Client: What surface does my nanobody cover on its target, a SnoaL-like polyketide cyclase from Pseudomonadota?

Target: MSDNANIQLARRWFEDVWNRRHDATVHELLHAEAVGHLEGADVHGVNEFLAARAALLGAFPDLRVTLESVIGQGDDVVVRWSATATHRGADLGLAPSNRAVGFRGISWFRFADGRIVEGWDAWNQGGLLASLQAVA

Starting binder: QVQLQESGGGLVQAGGSLRLSCAASGITGYVIAMAWYRQTPGKQRERIAIINFLGIRKYVDSVKGRFTISRDDAKNTMYLQMNSLIPEDTAVYYCNLVTRGSSDSETFWGRGTQVTVSS

Modelled complex:
């Protein structure tokens, strides 16, 4: 798959999966045995990804991701992104604070045959924690 | 069946330390949060520490700086490191787990472990 094709798939992943919540794209783009290396836990396959997304969207139902930069080479695409949300849901095990939050990160995708087979996330969790802890 | 097993409780002198463990088995769905609660006789059960799947940790003021929650995902085990214990920390400590499927969440409790802090 060309660098441009994988870049377009990564852009579609964020727009469809995270911004539009389009489940069909998850089944289309995520390999059945894909591994996502999230903060604190790995996520294996489509069903675990969908549950992890549901947990995050349960806390932040208005989550919006903006892609700041996307670069790719061969089977790899790296995305620098930012996100905004409001903490309105209880799914984090915390009472909703109704605070606006923002954070930023980098996601690394590895593709095979037009599907994501592995991903790595790094993001500024400290900034999110500071936003949530600033409630008085 | 999800089961939570606490361990590490007991009697300790004021100023001492204990480490509680909570081993989880039989988990279905995605773990979204784990927490420690405590309860003294005649009072409502109080959540004192929580860690969620994003690694965000939160503590009540009475334990902040003294207690640390952590987890080991490879072992499905959560810990509470309790330092600088005072008699007011005497309570039954409960492990709590929240999981999420595609549309709902479930909450599970351990049986509790007693912590007694003597002067």
């Amino acid at each position: 798959m060309s660098d441009n094709a994988n870049i377009q798939l990564a852009r579609r992943w964020f727009e469809d999966v995270w911004n539009r919540r389009h489940d069909a794209t998850v089944h289309e783009l995520l390999h059945a045995e894909a591994v996502g290396h999230l903060e604190g836990a790995d996520v294996h396959g489509v069903n675990e990804f969908l549950a992890a997304r549901a947990a995050l969207l349960g806390a932040f139902p208005d989550l919006r991701v903006t892609l700041e930069s996307v670069i790719g080479q061969g089977d790899d695409v790296v995305v620098r992104w930012s996100a905004t949300a409001t903490h309105r849901g209880a799914d984090l095990g915390l009472a909703p604070s109704n605070r606006a939050v923002g954070f930023r990160g980098i996601s690394w995708f590895r593709f095979a045959d037009g599907r994501i087979v592995e991903g790595w996330d790094a993001w500024n969790q400290g900034g999110l924690l500071a936003s949530l802890q600033a409630v008085a | 069946q999800v089961q939570l097993q606490e361990s590490g409780g007991g009697l300790v002198q004021a100023g001492g330390s204990l480490r509680l463990s909570c081993a989880a088995s039989g988990i279905t769905g995605y773990v979204i949060a784990m927490a420690w609660y405590r309860q003294t006789p005649g009072k409502q059960r109080e959540r004192i520490a929580i860690i969620n799947f994003l690694g965000i940790r939160k503590y009540v003021d009475s334990v902040k700086g003294r207690f640390t929650i952590s987890r080991d995902d490879a072992k499905n085990t959560m810990y509470l490191q309790m330092n600088s214990l005072i008699p007011e920390d005497t309570a039954v400590y409960y492990c709590n787990l929240v999981t999420r499927g595609s549309s709902d969440s479930e909450t599970f409790w351990g049986r509790g472990t007693q912590v007694t802090v003597s002067s």

Consultant: A largely nonpolar patch: the target helix carrying A51 to L56, the loop from D91 to L94, and W123 with the helix beyond. All structures and binding effects here are computed and would need confirming by experiment. Numbering is sequential along each chain, with no antibody scheme.

Client: Swapped residues will be the binder's, and their contacts the target's. Each trial builds on the best design so far, the baseline. Suppose we introduce Y30→R + K58→Y. Y30 rests against V43, A51, A52 and A55, and K58 against L94. What happens?

Consultant: Binding would probably weaken sharply. No reliable pose emerges, so new contacts are unknown. Arginine's charge may suit that nonpolar patch poorly.

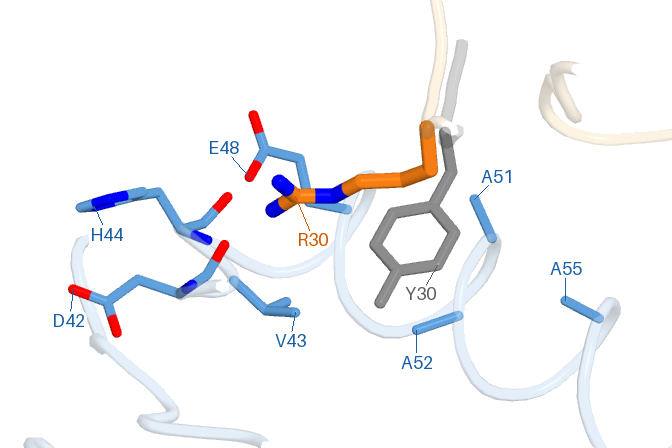
Y30→R overlaid on the baseline pose near target V43, A51 and A55, with the old side chain gray, the new orange and target residues blue. Here and below, any dashes link polar atoms that lie close in one sampled model; only those that persist from model to model count as bonds in the text.

Client: Would F53→M + L54→F + I56→N + R57→N hurt the grip? F53 and L54 share L56 and L92, I56 meets L129 and L132, and R57 grazes L129.

Consultant: Yes, predicted binding falls steeply, with no dependable placement. Reshaping three hydrophobic contacts, one into a polar amide, may spoil the fit.

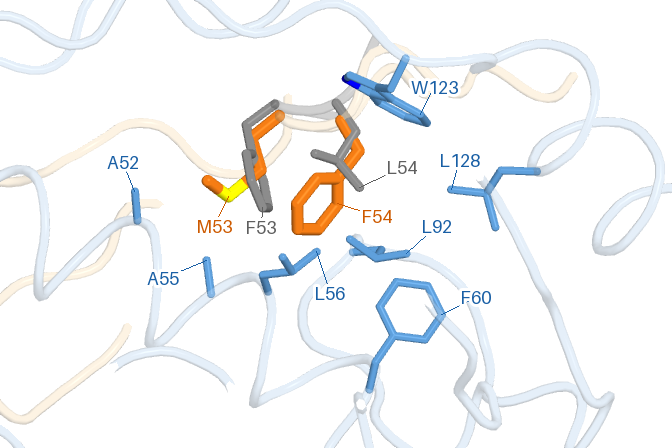
L54→F + F53→M overlaid on the baseline pose near target A55, L56 and L92.

Client: Up, down or flat for Y30→V + G55→Y + K58→E + S102→F? Y30 covers V43 and the helix alanines, K58 meets L94, G55 skims Q125 and S102 skims A54.

Consultant: Up, in the prediction, and this becomes the baseline. V30 contacts V43 and E48, Y55 lies against E39 and G40, E58 keeps L94, and F102 reaches N47. Binder F53 also gains target L38 and A52. The new rings plausibly bury more surface, but no swap can be credited alone.

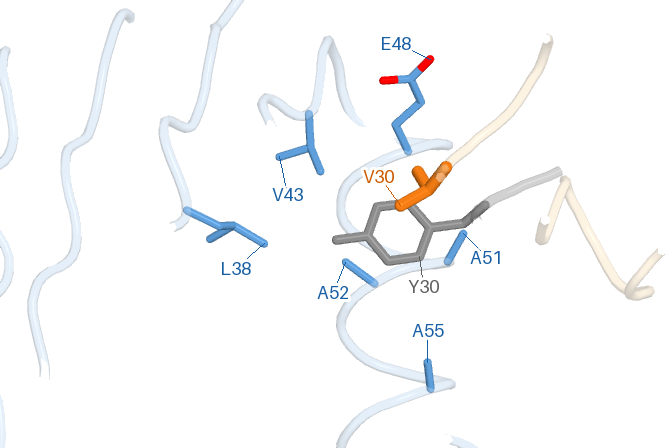
Y30→V near target V43, E48 and A51.

Client: Suppose we make L54→F + Y55→N. L54 nestles among L56, L92 and W123, and Y55 covers E39 and G40.

Consultant: Binding would likely be much weaker, and the pose is uncertain. Phenylalanine may crowd leucine's niche, while asparagine offers less surface than tyrosine.

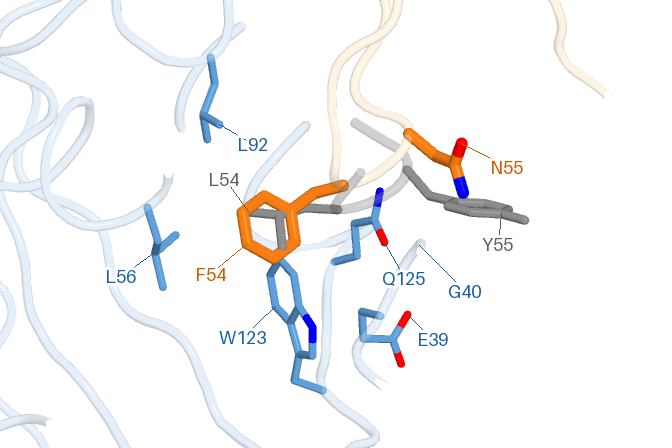
L54→F + Y55→N near target G40, L56 and W123.

Client: Would G29→I + F53→M + E58→L + F102→N hurt? G29 brushes E48, F53 sits among L38, A52, A55 and L92, E58 meets L94, and F102 meets N47.

Consultant: Yes, a large loss is predicted, without a credible pose. Removing two aromatic contacts could be responsible.

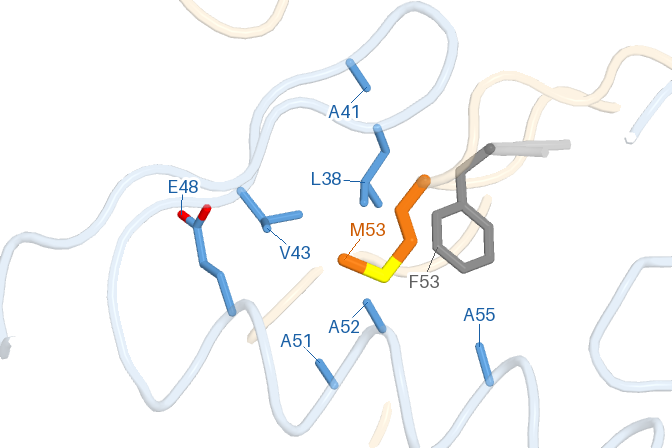
F53→M near target L38, A52 and A55.

Client: Up, down or flat for N52→L + Y55→W? N52 hydrogen-bonds to the L92 backbone, and Y55 lies on E39 and G40.

Consultant: Far down, as modelled, with no settled placement. Leucine is close to asparagine in size, but its side chain cannot make that bond, which may matter.

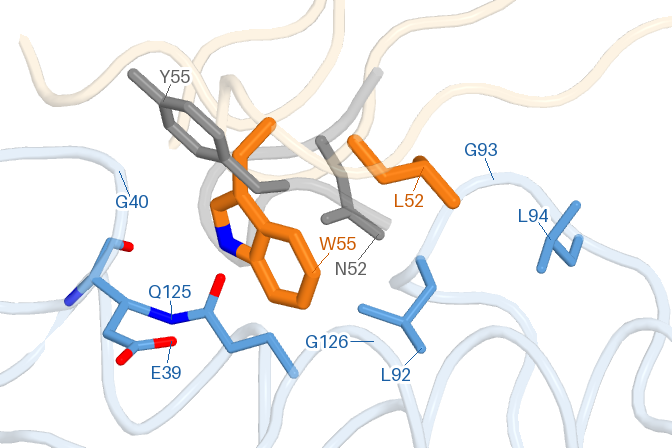
Y55→W + N52→L near target E39, G40 and L92.

Client: Suppose N52→W + Y55→S replaces those same contacts instead.

Consultant: Binding would probably drop heavily, and the pose is unresolved. Tryptophan may be too bulky beside the target loop, and serine too short to replace a ring.

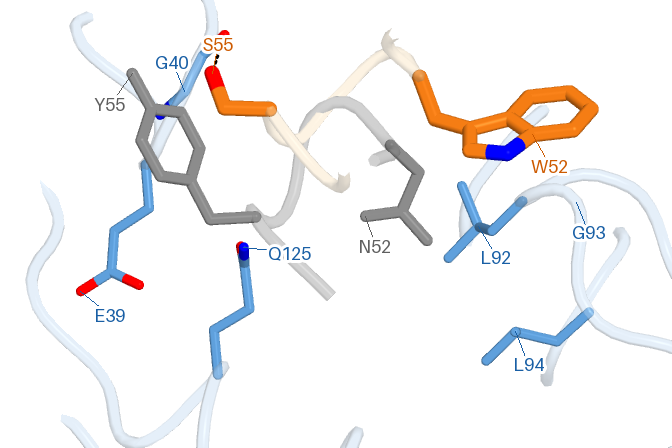
Y55→S + N52→W near target G40, L92 and G93.

Client: Would N52→V + R100→K + G101→P + F102→V hurt? N52 holds L92, R100 leans on A51 and A54, G101 grazes A51, and F102 touches N47.

Consultant: Yes, severely, in a prediction with no clear pose. Valine cannot supply the hydrogen bond and proline may distort CDR3, though the four effects cannot be separated.

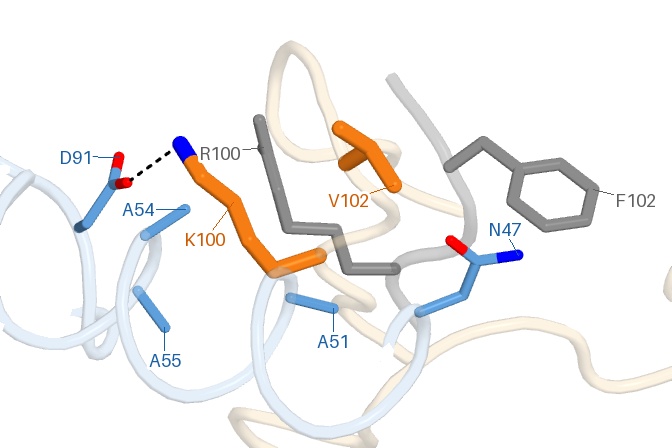
R100→K + F102→V near target N47, A51 and A54.

Client: Up, down or flat for L54→V + Y55→H + R57→K + E58→R? L54 meets L56, L92 and W123, Y55 covers E39 and G40, R57 skims L129, and E58 touches L94.

Consultant: Steeply down, by prediction, with no trustworthy contacts. Valine may fall short of the hydrophobic surface that leucine reaches.

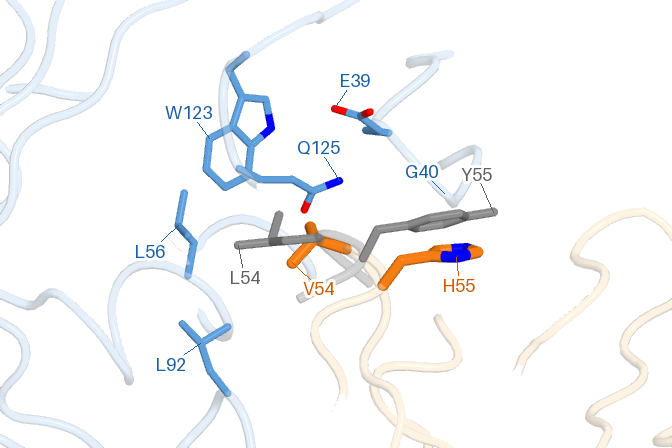
L54→V + Y55→H near target G40, L56 and W123.

Client: Suppose we try N52→F + F53→P. N52 bonds to L92, while F53 touches A55 and L92 and shares a backbone hydrogen bond with G40.

Consultant: Expect much weaker binding and no definite pose. Proline lacks both the aromatic ring and a backbone NH, so CDR2 may lose packing and hydrogen bonding together.

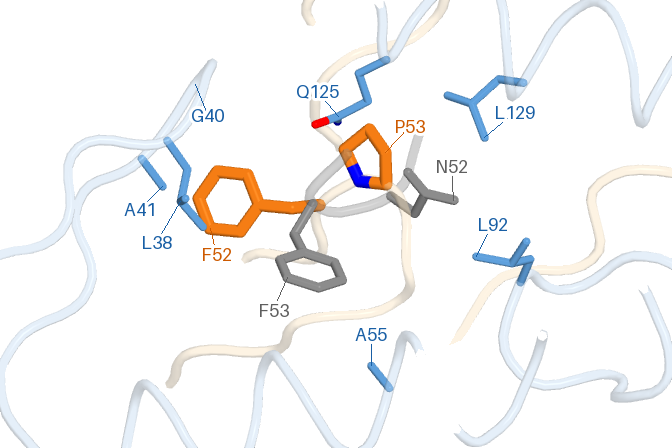
F53→P + N52→F near target G40, A55 and L92.

Client: Would G29→R + R100→F hurt? G29 just reaches E48, and R100 lies along A51 and A54.

Consultant: Yes, modelled binding suffers greatly. Arginine near an acidic residue looks attractive, but without a reliable pose, contacts do not explain this result.

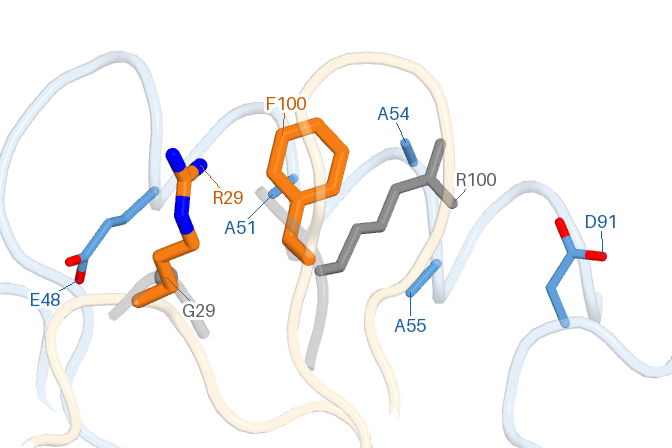
R100→F + G29→R near target E48, A51 and A54.

Client: Up, down or flat for N52→F + Y55→H? The old contacts are L92 for N52, and E39 and G40 for Y55.

Consultant: Far down, as computed, with placement uncertain. Losing the asparagine's hydrogen bond is again a plausible cause.

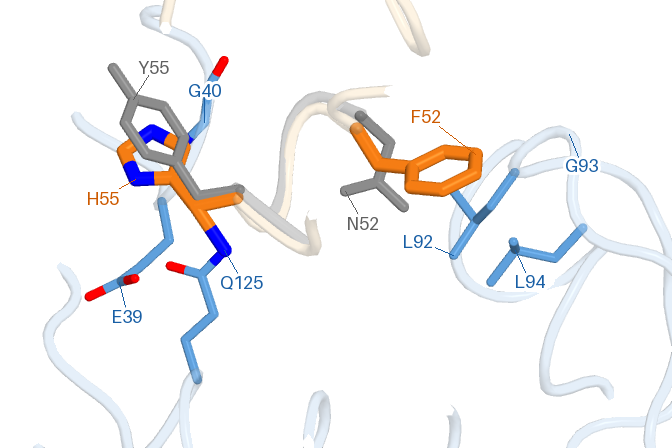
Y55→H + N52→F near target E39, G40 and L92.

Client: Suppose we introduce L54→S + F102→E, where L54 contacts L56, L92 and W123, and F102 contacts N47.

Consultant: Binding would probably weaken greatly, leaving no convincing pose. Small, polar serine seems a poor partner for two leucines and a tryptophan.

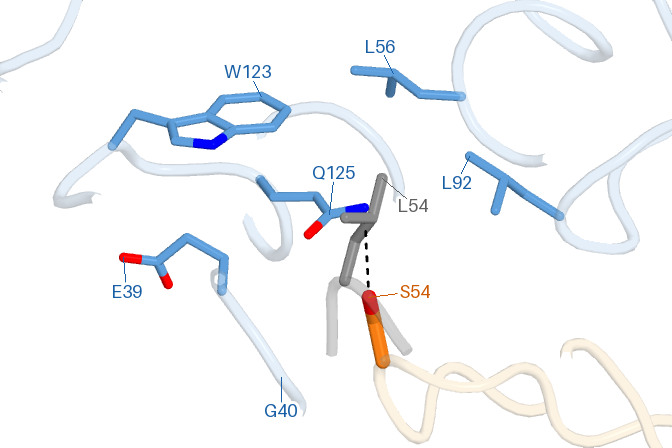
L54→S near target L56, L92 and W123.

Client: Would G29→R + N52→Y + Y55→H + E58→M hurt? G29 grazes E48, N52 bonds to L92, Y55 covers E39 and G40, and E58 meets L94.

Consultant: Yes, the predicted loss is large and the pose undetermined. Tyrosine can hydrogen-bond, but probably not at asparagine's short reach.

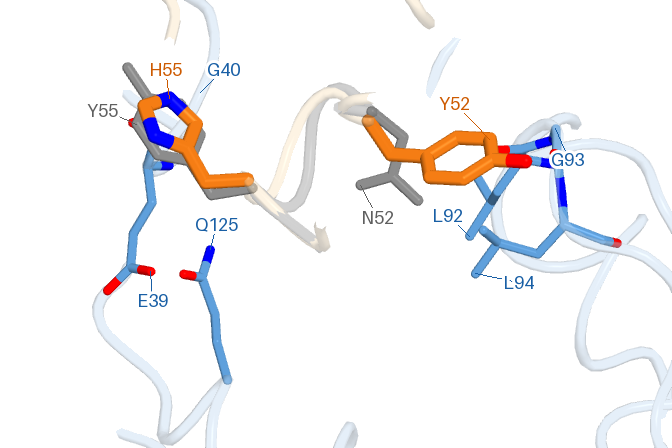
Y55→H + N52→Y overlaid on the baseline pose near target E39, G40 and L92.

Client: Up, down or flat for I56→M + R100→K? In the baseline, I56 touches L94, W123 and L128, and R100 touches A51 and A54.

Consultant: Far up, as predicted, so both swaps enter the baseline. M56 contacts F60, H87, L94, L129 and L132, and K100 adds A55. Binder F53 loses target L38, and binder L54 its backbone bond to target Q125. Flexible, unbranched methionine may fit this mostly hydrophobic recess better, though lysine could contribute too.

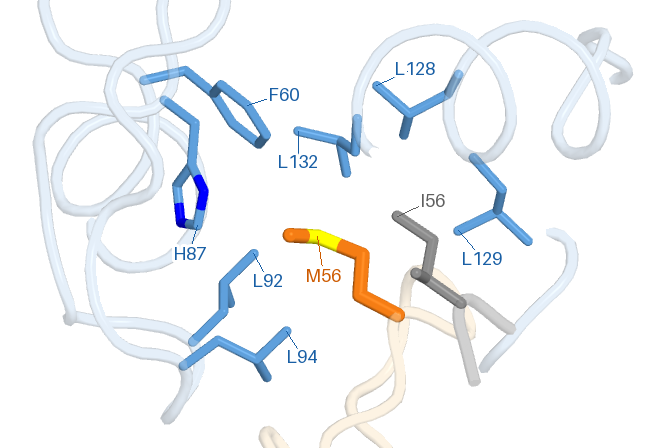
I56→M near target F60, H87, L94, L129 and L132.

Client: Suppose we make L54→G + Y55→R + G101→A + F102→W. L54 now meets L56, L92, W123 and L128, and Y55 meets G40 and Q125. G101 brushes A51, and F102 brushes N47.

Consultant: Binding would likely fall sharply, with no secure pose. Glycine presumably leaves leucine's hydrophobic niche empty.

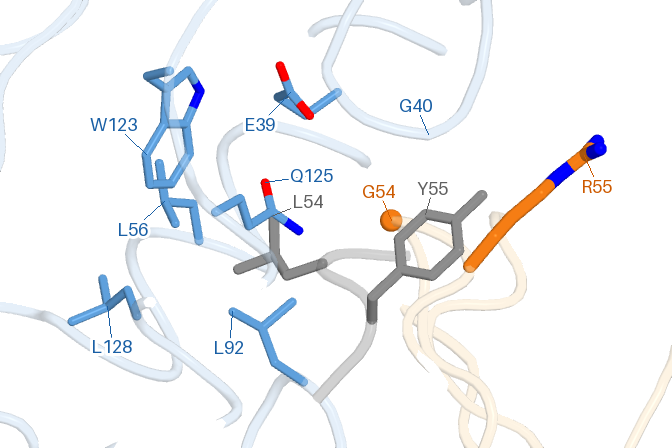
L54→G + Y55→R near target G40, L56 and W123.

Client: Would G29→R + V30→E + I50→V + K100→M hurt? G29 skims E48, V30 touches V43 and E48, I50 meets G93 and L94, and K100 spans A51, A54 and A55.

Consultant: Yes, expected binding is far weaker, and the placement is unclear. The new glutamate may repel target E48, and valine may loosen contact with the target loop.

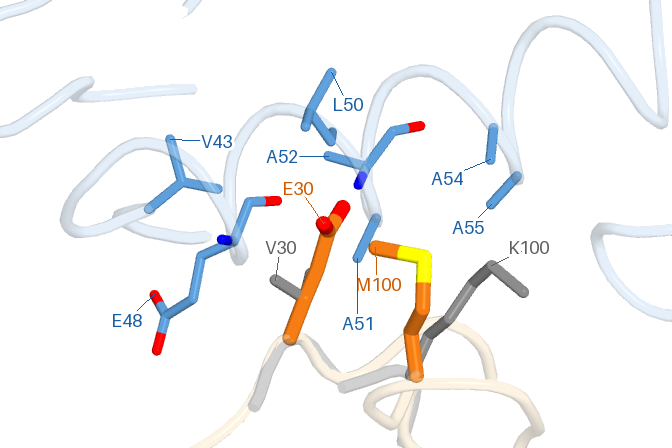
K100→M + V30→E overlaid on the baseline pose near target V43, E48 and A54.

Client: Up, down or flat for G29→D + Y55→G + M56→I + F102→A? G29 grazes E48, Y55 covers G40 and Q125, M56 fills the recess by F60, and F102 grazes N47.

Consultant: Far down, although a pose is predicted. D29 has no steady partner, G55 and A102 make only glancing contact, and I56 keeps just L129. Binder K100 gains a salt bridge to target D91, but binder I32 and D73 lose target L92 and G40, respectively. The lost packing probably outweighs the gains.

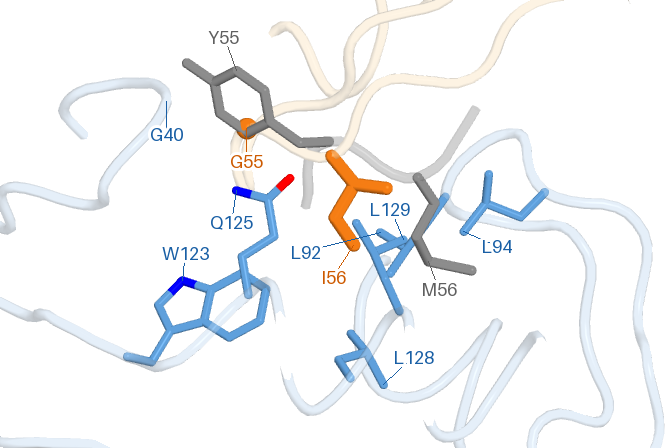
M56→I + Y55→G near target G40, Q125 and L129.

Client: Which design comes out best overall?

Consultant: The one carrying Y30→V + G55→Y + I56→M + K58→E + R100→K + S102→F. It is predicted to bind far better than the start, with moderate confidence in its interface.

Final binder: QVQLQESGGGLVQAGGSLRLSCAASGITGVVIAMAWYRQTPGKQRERIAIINFLYMREYVDSVKGRFTISRDDAKNTMYLQMNSLIPEDTAVYYCNLVTKGFSDSETFWGRGTQVTVSS

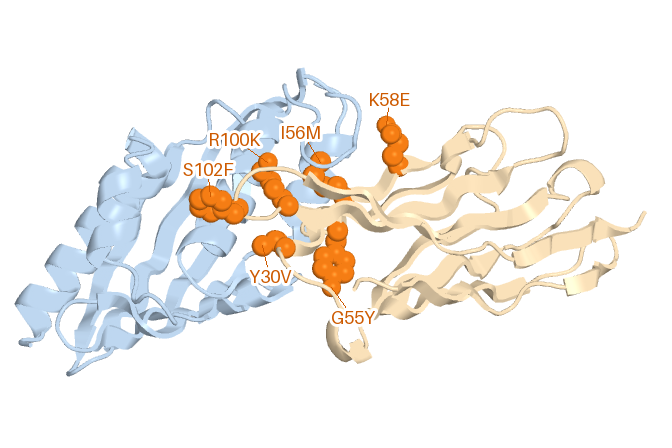
The final complex, with the target pale blue, the binder pale orange and side chains that differ from the start as orange spheres.

Client: So what does this target want from a binder?

Consultant: The predictions favor an interface carried by CDR2. That means a compact hydrogen-bonding N52 against the target's L92 backbone, aromatic F53 on A52, A55 and L92, and L54 among L56, L92, W123 and L128. Beside them, Y55 spreads over target G40 and Q125, while flexible M56 reaches target F60 and H87. Around that core, they favor small, nonpolar V30 by target V43, I50 on the target loop, and K100's long chain along the helix alanines.

They disfavor hydrophobic or bulky replacements at binder position 52, losing the ring at 53, resizing L54, and trading away packing at 55 and 56, even when a salt bridge appears. Because every trial combines swaps, each single-position preference remains an inference.